# Minibinder design against a putative UspA from Burkholderiales

The binder covers a mostly helical patch on the putative universal stress protein UspA from Burkholderiales. Tyrosines, leucines and valines give the patch a nonpolar character, with serines and glutamates alongside and a short loop at one edge. The starting design, a 72-residue minibinder, meets it mainly with two helices. All structures and binding outcomes here are computed predictions, not measurements.

Target: MEQPVRLLLPVDGSAFTKRALDFLLDRLTWWREPPRVDLLHVEPPVGTALARSYLSREVLDSYYAEQSERVLAPAQAALQGAGLDVLVHRQVGEASRRIVEFSLEHQNDLIVMGSHGHTALGSVALGSVATKVLASCRVPVLIVR

Starting design: EELEEEDREEKREEFLEVFIEIMRIFYTLFVKDEKDDDSGPKYIEQFRKLKEKFEKDFEDIYEDDFFEELFQ

Predicted structure:
């Protein structure tokens, strides 16, 4: 094999995405070479356009950075602690759209993600982000439950 | 009339939603700065501008002293 697999690992700080992270960390021997990980957090934009109109760009950017740091820092530390090559990415927007666009731009070989995010409903088999990614992305997707 | 009061009530609900979201954002930033450095003054000017804009945009649905009490 010429080069390591390029994984896209979206995270949102929820228990479901923590399981996806842990699944990867517990199974590093499954790969012939350790994968390279693009660790991605997509923060939803603040509320409505009206709410954003009351906030300066400086305040919005600081808030988005703080939210992303809280989610990304522990995941990055875990992946780097396991010896993986990790690139960290921060975006603002609708998660499913950003994940799909990112995977094309960065030519990821596989997306590894949790079945749900923060707003999981107990009776729903897949969250809306996972459902939309599967519907629109041609990159293989591994859903961790 | 009833239509005018219903429109005013909808605008109050809009105000409350926006206000709560913005306060959550500033609380997040103030808590971060409390841990890292002396943070209160860092965002005070942006908060002052927000207060002025809120008062202007929603003055027709609240009494003048409402915003002074709210932003204390």
């Amino acid at each position: 094999m010429e080069q390591p697999v390029r994984l896209l690992l979206p995270v949102d700080g929820s228990a479901f995405t923590k399981r996806a992270l842990d699944f990867l960390l517990d199974r590093l021997t499954w790969w012939r070479e350790p994968p390279r990980v693009d660790l991605l957090h997509v923060e939803p934009p603040v509320g409505t356009a009206l709410a954003r109109s009351y906030l300066s760009r400086e305040v919005l950017d600081s808030y988005y950075a703080e939210q992303s740091e809280r989610v990304l820092a522990p995941a990055q530390a875990a992946l780097q602690g396991a010896g993986l090559d990790v690139l960290v990415h921060r975006q603002v927007g609708e998660a499913s759209r950003r994940i799909v666009e990112f995977s094309l731009e960065h030519q990821n070989d596989l997306i590894v993600m949790g079945s749900h995010g923060h707003t999981a409903l107990g009776s729903v088999a897949l969250g809306s982000v996972a459902t939309k990614v599967l519907a629109s992305c041609r990159v293989p997707v591994l859903i961790v439950r | 009339e009833e239509l005018e009061e219903e429109d005013r009530e909808e605008k109050r609900e809009e105000f409350l939603e926006v206000f709560i979201e913005i306060m959550r954002i500033f609380y997040t930033l103030f808590v971060k700065d409390e841990k890292d450095d002396d943070s209160g003054p860092k965002y005070i000017e942006q908060f002052r501008k927000l207060k002025e804009k809120f008062e202007k945009d929603f003055e027709d649905i609240y009494e003048d002293d409402f915003f002074e009490e709210l932003f204390q």

Binder helix 1 runs across the patch from target L50 to target E66, while helix 2 reaches target Y54, E58 and V59. Each variant makes one or more swaps in the incumbent, the best design so far, and is compared with it.

## 1. E14S + F58W

Binder E14 rests against target L50, and binder F58 in helix 2 just grazes target Y54. The score is essentially unchanged, so the starting design remains the incumbent.

S14 makes no lasting contact, and binder I22 loses target L55. The larger W58 reaches target L50 and hydrogen bonds to target Y54, so gains and losses may cancel.

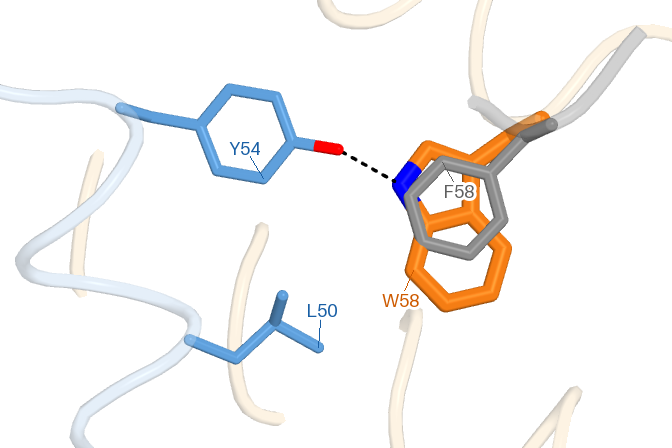
F58W near target L50 and Y54, with the old side chain gray, the new one orange and target residues blue. These views use one predicted model apiece and draw its polar contacts as dashes; a bond that most other predictions lack is treated as absent in the text.

## 2. E21I + L29Q + Q46Y

Binder E21 touches target V46 and hydrogen bonds to the backbone of target G47. Binder L29 lies against target S62 and Y63, while binder Q46 hydrogen bonds to target E58 and touches target V59. Predicted affinity is lower.

The variant cannot be placed reliably on the target. Putting a polar amide where leucine covered an aromatic ring is one possible cost among several.

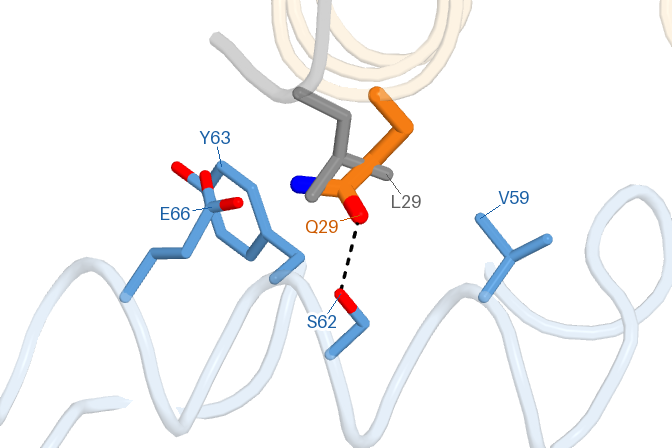
L29Q with target V59, S62, Y63 and E66.

## 3. V18L + E21K

Binder V18 nestles among target L50, A51 and Y54, and binder E21 meets the target loop at V46 and G47. This pair is inferior by the score.

No dependable bound structure emerges. Leucine may crowd the space valine fills, and lysine cannot accept a hydrogen bond from the backbone as glutamate can.

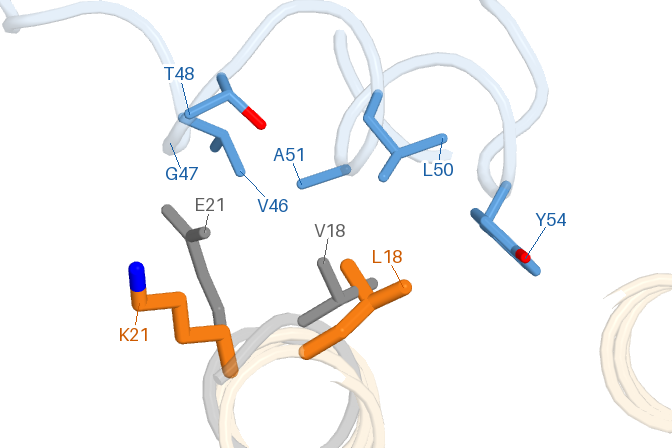
V18L and E21K with target V46, G47, T48, L50, A51 and Y54.

## 4. Y43R + D57E + F58L

Binder Y43, in a loop, covers target V59 and hydrogen bonds to target S62. In helix 2, binder D57 touches and hydrogen bonds to target Y54, which binder F58 only brushes. Together the swaps are expected to hurt.

The binding mode is uncertain. Both hydrogen bonds could be disturbed, since arginine replaces a ring with a flexible chain and glutamate moves the carboxylate farther out.

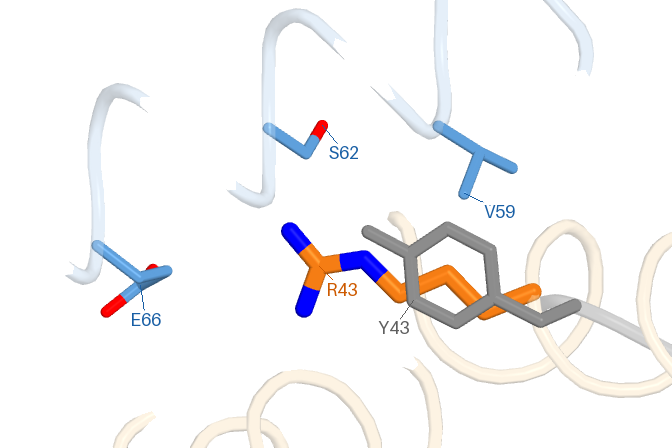
Y43R with target V59, S62 and E66.

## 5. F54A

Binder F54, in helix 2, presses its ring against target Y54. With alanine, predicted affinity is higher, and F54A enters the incumbent.

A54 hardly reaches the tyrosine, but the interface rearranges. Binder F15 now meets target Y54, binder L29 adds target V59, and binder K32 leaves target E66 to sit near the like-charged target R70. Binder V18 loses target Y54, and binder Y43 loses its hydrogen bond to target S62. Given these mixed changes, a tentative explanation is that the bulky phenylalanine kept the binder from settling around the tyrosine.

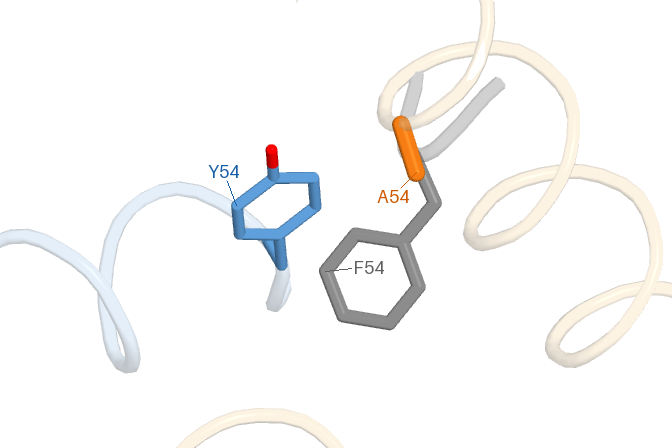
F54A beside target Y54.

## 6. E21P + L29I + F58N

Binder E21 still holds the target loop at V46 and G47, binder L29 spans target V59, S62 and Y63, and binder F58 skims target Y54. The variant is far inferior by the score.

Its position on the target is unresolved. Proline in the middle of helix 1 is a natural suspect because it breaks helical hydrogen bonding, though the other swaps may contribute.

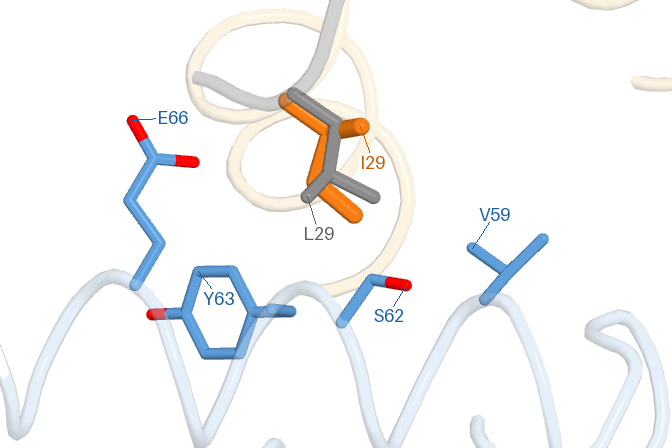
L29I with target V59, S62, Y63 and E66.

## 7. E14L + E21S + V31K

All three positions are in helix 1. Binder E14 touches target L50, binder E21 contacts target V46 and G47, and binder V31 has no regular partner on the target. Predicted affinity is much lower.

With no trustworthy complex to inspect, the contacts cannot show which swap is responsible.

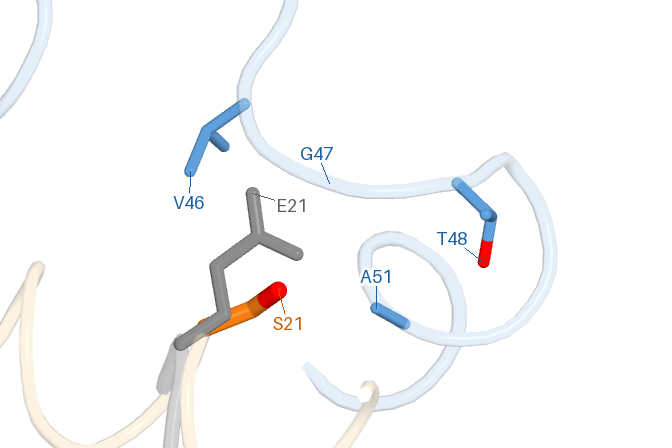
E21S with target V46, G47, T48 and A51.

## 8. V18T + K32E

Binder V18 sits against target L50 and A51, and binder K32 is close to the positive charge of target R70. These swaps are expected to hurt badly.

The model finds no convincing placement. Threonine keeps valine's shape but brings a hydroxyl into a nonpolar spot. Glutamate might complement target R70, yet it could also repel nearby target E66.

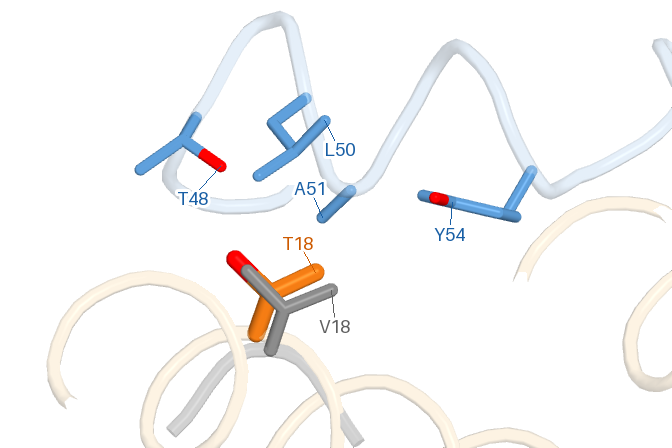
V18T with target T48, L50, A51 and Y54.

## 9. F26L + K32Y

Binder F26 leans on target L55 from helix 1, and binder K32 lies near target R70. By the score, the result is greatly inferior.

The bound arrangement is unclear. Leucine may be too small to stand in for the phenylalanine ring, but the effect of tyrosine at binder position 32 cannot be separated out.

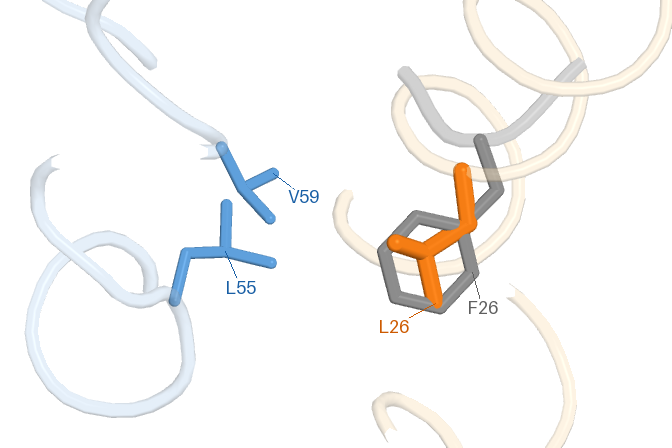
F26L with target L55 and V59.

## 10. F15Y

Binder F15, in helix 1, touches target Y54 in this incumbent. Adding a hydroxyl to its ring leaves predicted affinity far lower.

No reliable complex is predicted. While this ring sits against the target, its surroundings may offer neither room nor a hydrogen-bond partner for a polar tip.

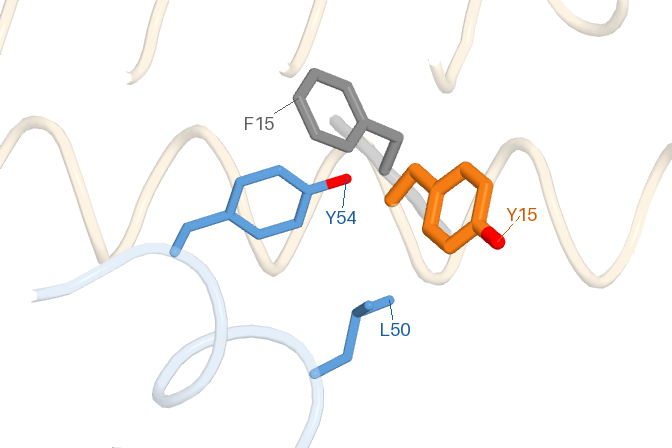
F15Y with target L50 and Y54.

## 11. F15W + K53R

Binder F15 contacts target Y54, and binder K53 in helix 2 lies along target S53 and Y54. The combination is expected to hurt severely.

Again the docking is uncertain. Alongside variant 10, this suggests that binder position 15 tolerates little extra bulk in this incumbent, although the arginine is not tested alone.

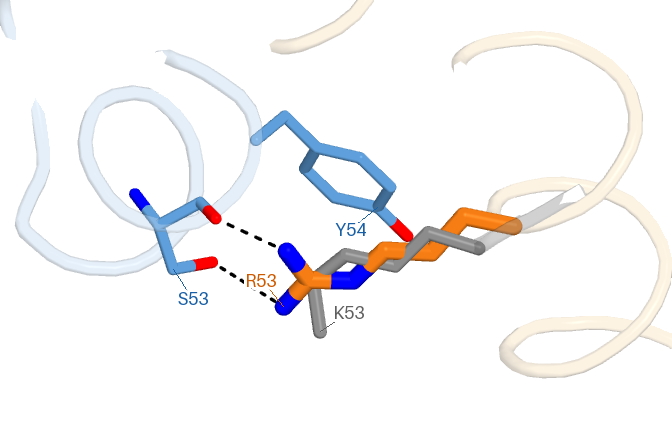
K53R with target S53 and Y54.

## 12. I25V

Binder I25, in helix 1, sits between target V46 and Y63. Trimming it by a methyl group gives a variant that is inferior by the score.

The prediction yields no firm binding mode. In this background, the shorter side chain may leave a gap against the target.

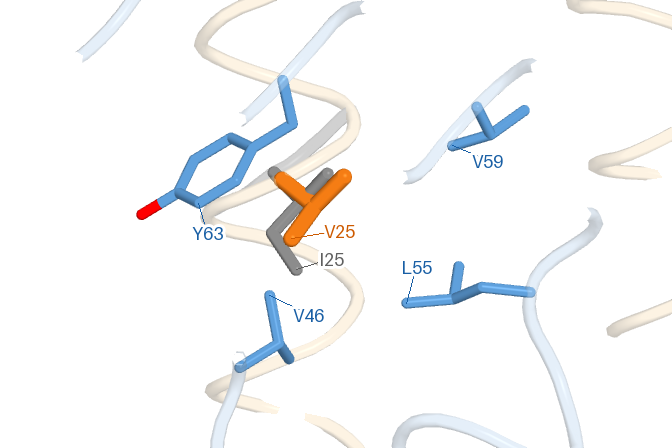
I25V with target V46, L55, V59 and Y63.

## 13. I20R + I25V + L50A

Binder I20 makes no consistent target contact, binder I25 touches target V46 and Y63, and binder L50 in helix 2 rests on target Y54. Predicted affinity is higher, and all three swaps are carried forward.

V25 keeps both partners and adds target L55, A50 scarcely meets target Y54, and R20 stays clear of the target. Binder V18 regains target Y54 as binder F15 leaves it, and binder I22 loses target L55. Binder E21 trades its backbone hydrogen bond for close contact with target G47 and A51.

Since I25V alone is expected to hurt, one or both companions must matter. Less bulk near target Y54 may let the binder reseat so that valine fits, while arginine may suit an exposed position better than isoleucine.

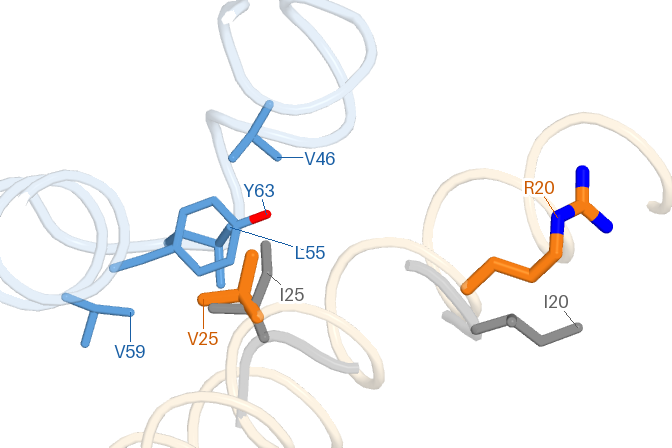
I25V and I20R with target V46, L55, V59 and Y63.

## 14. R24Y + F26E

In the new incumbent, binder R24 hydrogen bonds to target Y63, and binder F26 covers target L55 and V59. The variant proves far inferior by the score.

It has no well-defined place on the target. A carboxylate against two nonpolar side chains is probably costly, and the arginine's hydrogen bond may be lost too.

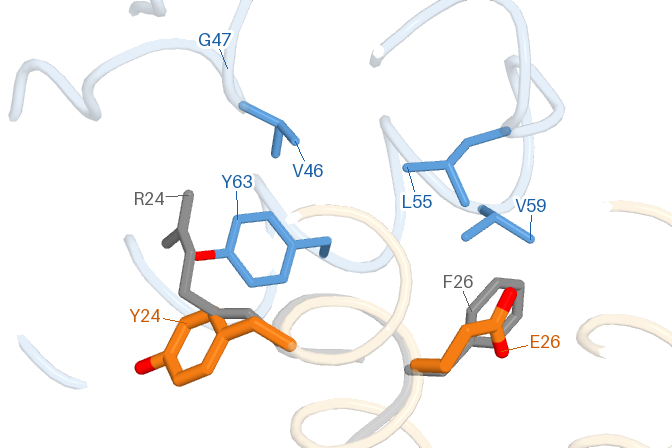
R24Y and F26E with target V46, G47, L55, V59 and Y63.

## 15. K32R + K53R

Binder K32 now touches target E66, and binder K53 lies against target Y54. Changing both to arginine is expected to help, and the pair joins the incumbent.

Each keeps its partner, and R53 adds a hydrogen bond to the backbone of target S53, while binder Q46 loses its bond to target E58. Arginine's flat, donor-rich tip plausibly suits both a carboxylate and a backbone carbonyl beside an aromatic ring. K53R is therefore not always a liability, despite variant 11.

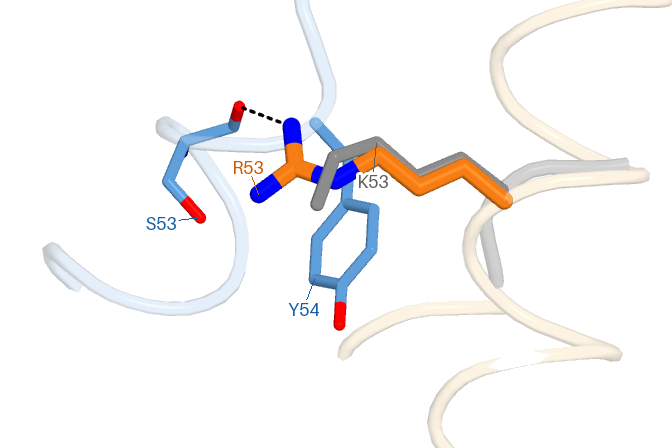
K53R with target S53 and Y54.

## 16. A50Y

Binder A50 makes only glancing contact with target Y54. Tyrosine here gives lower predicted affinity.

The new ring does reach target Y54, but binder I22 and A54 lose that residue, and binder E21 loses target V46. Binder I22 shifts to target A51 and L55, and binder R53 gains a hydrogen bond to target S53. The added bulk seems to displace a better arrangement, echoing variant 5.

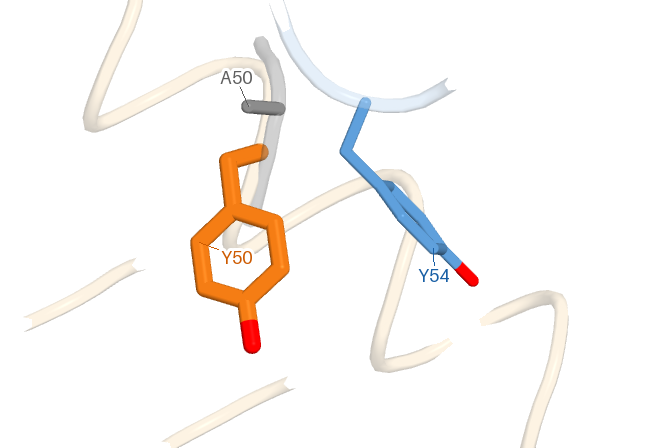
A50Y beside target Y54.

## 17. E5P + E21S

Binder E5, near the start of helix 1, has no stable target contact. Binder E21 lies against target V46, G47 and A51. This variant is superior by the score and becomes the incumbent.

P5 remains off the interface, and S21 only brushes those three residues and target L55. Binder R24 now lies against target Y63 as well as hydrogen bonding to it. A small residue may ease the approach to the loop, but neither swap is isolated. E21S also appears in variant 7, so its value may depend on context.

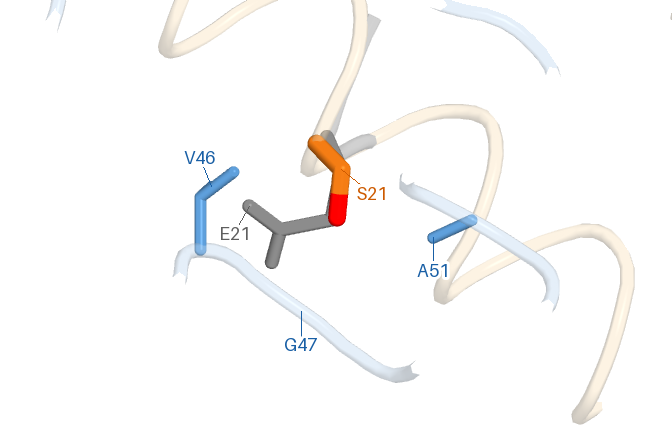
E21S with target V46, G47 and A51.

## 18. F15Y + R24T

Binder F15 no longer has a steady target contact, while binder R24 both touches and hydrogen bonds to target Y63. Predicted affinity is about the same, and the incumbent stays.

T24 keeps the contact without the hydrogen bond, which suggests that the bond is dispensable. Y15 is away from the target, which may explain why the hydroxyl is tolerated here, unlike in variant 10.

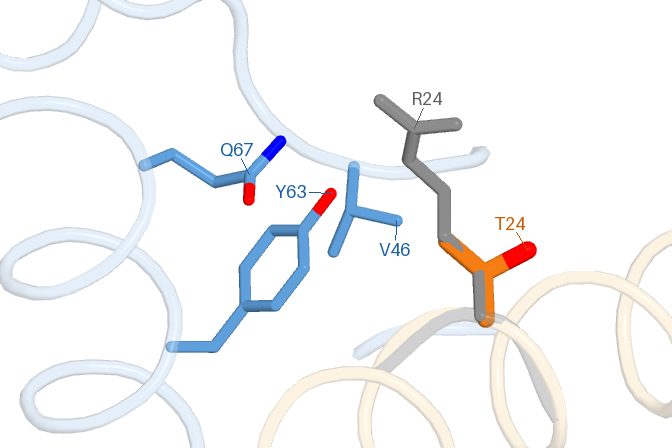
R24T with target V46, Y63 and Q67.

## The best design

Variant 17 is the best overall, carrying E5P + I20R + E21S + I25V + K32R + L50A + K53R + F54A. It is far superior to the start by the score, and its interface is predicted with confidence.

Final design: EELEPEDREEKREEFLEVFRSIMRVFYTLFVRDEKDDDSGPKYIEQFRKAKERAEKDFEDIYEDDFFEELFQ

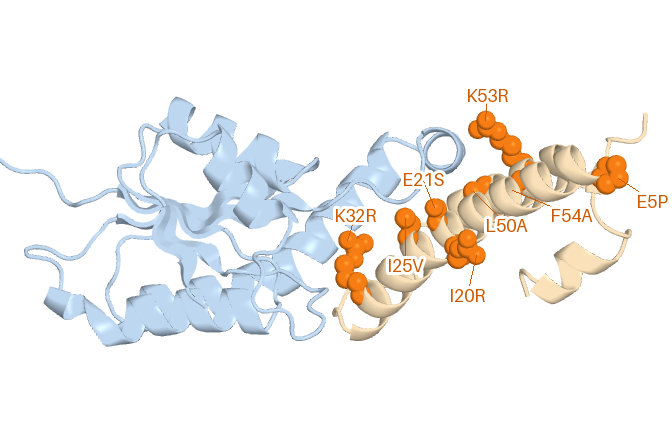
The final complex, with the target pale blue, the binder pale orange and side chains that differ from the start as orange spheres.

## What this target wants

The predictions favor a nonpolar face on binder helix 1. Binder V18 meets target L50, A51 and Y54, binder I22 meets target Y54, and binder V25 meets target V46, L55 and Y63. Binder F26 covers target L55 and V59, and binder T28 and L29 flank target Y63.

Around target Y54, they favor small side chains at binder positions 54 and 50, with binder D57 hydrogen bonding to the tyrosine and binder R53 to the neighboring backbone. At the edges, the favored design has binder R32 by target E66, binder Y43 bonded to target S62, and a small serine at binder position 21. Binder position 24 appears to accept arginine or threonine against target Y63.

The predictions disfavor aromatic bulk at binder positions 50 and 54. Polar swaps at binder positions 18, 26 and 29 and proline in the middle of helix 1 also look risky, although these appear only in combinations. F15Y, E21S, I25V and K53R each fare differently in different company, so a swap is best judged together with the residues around it.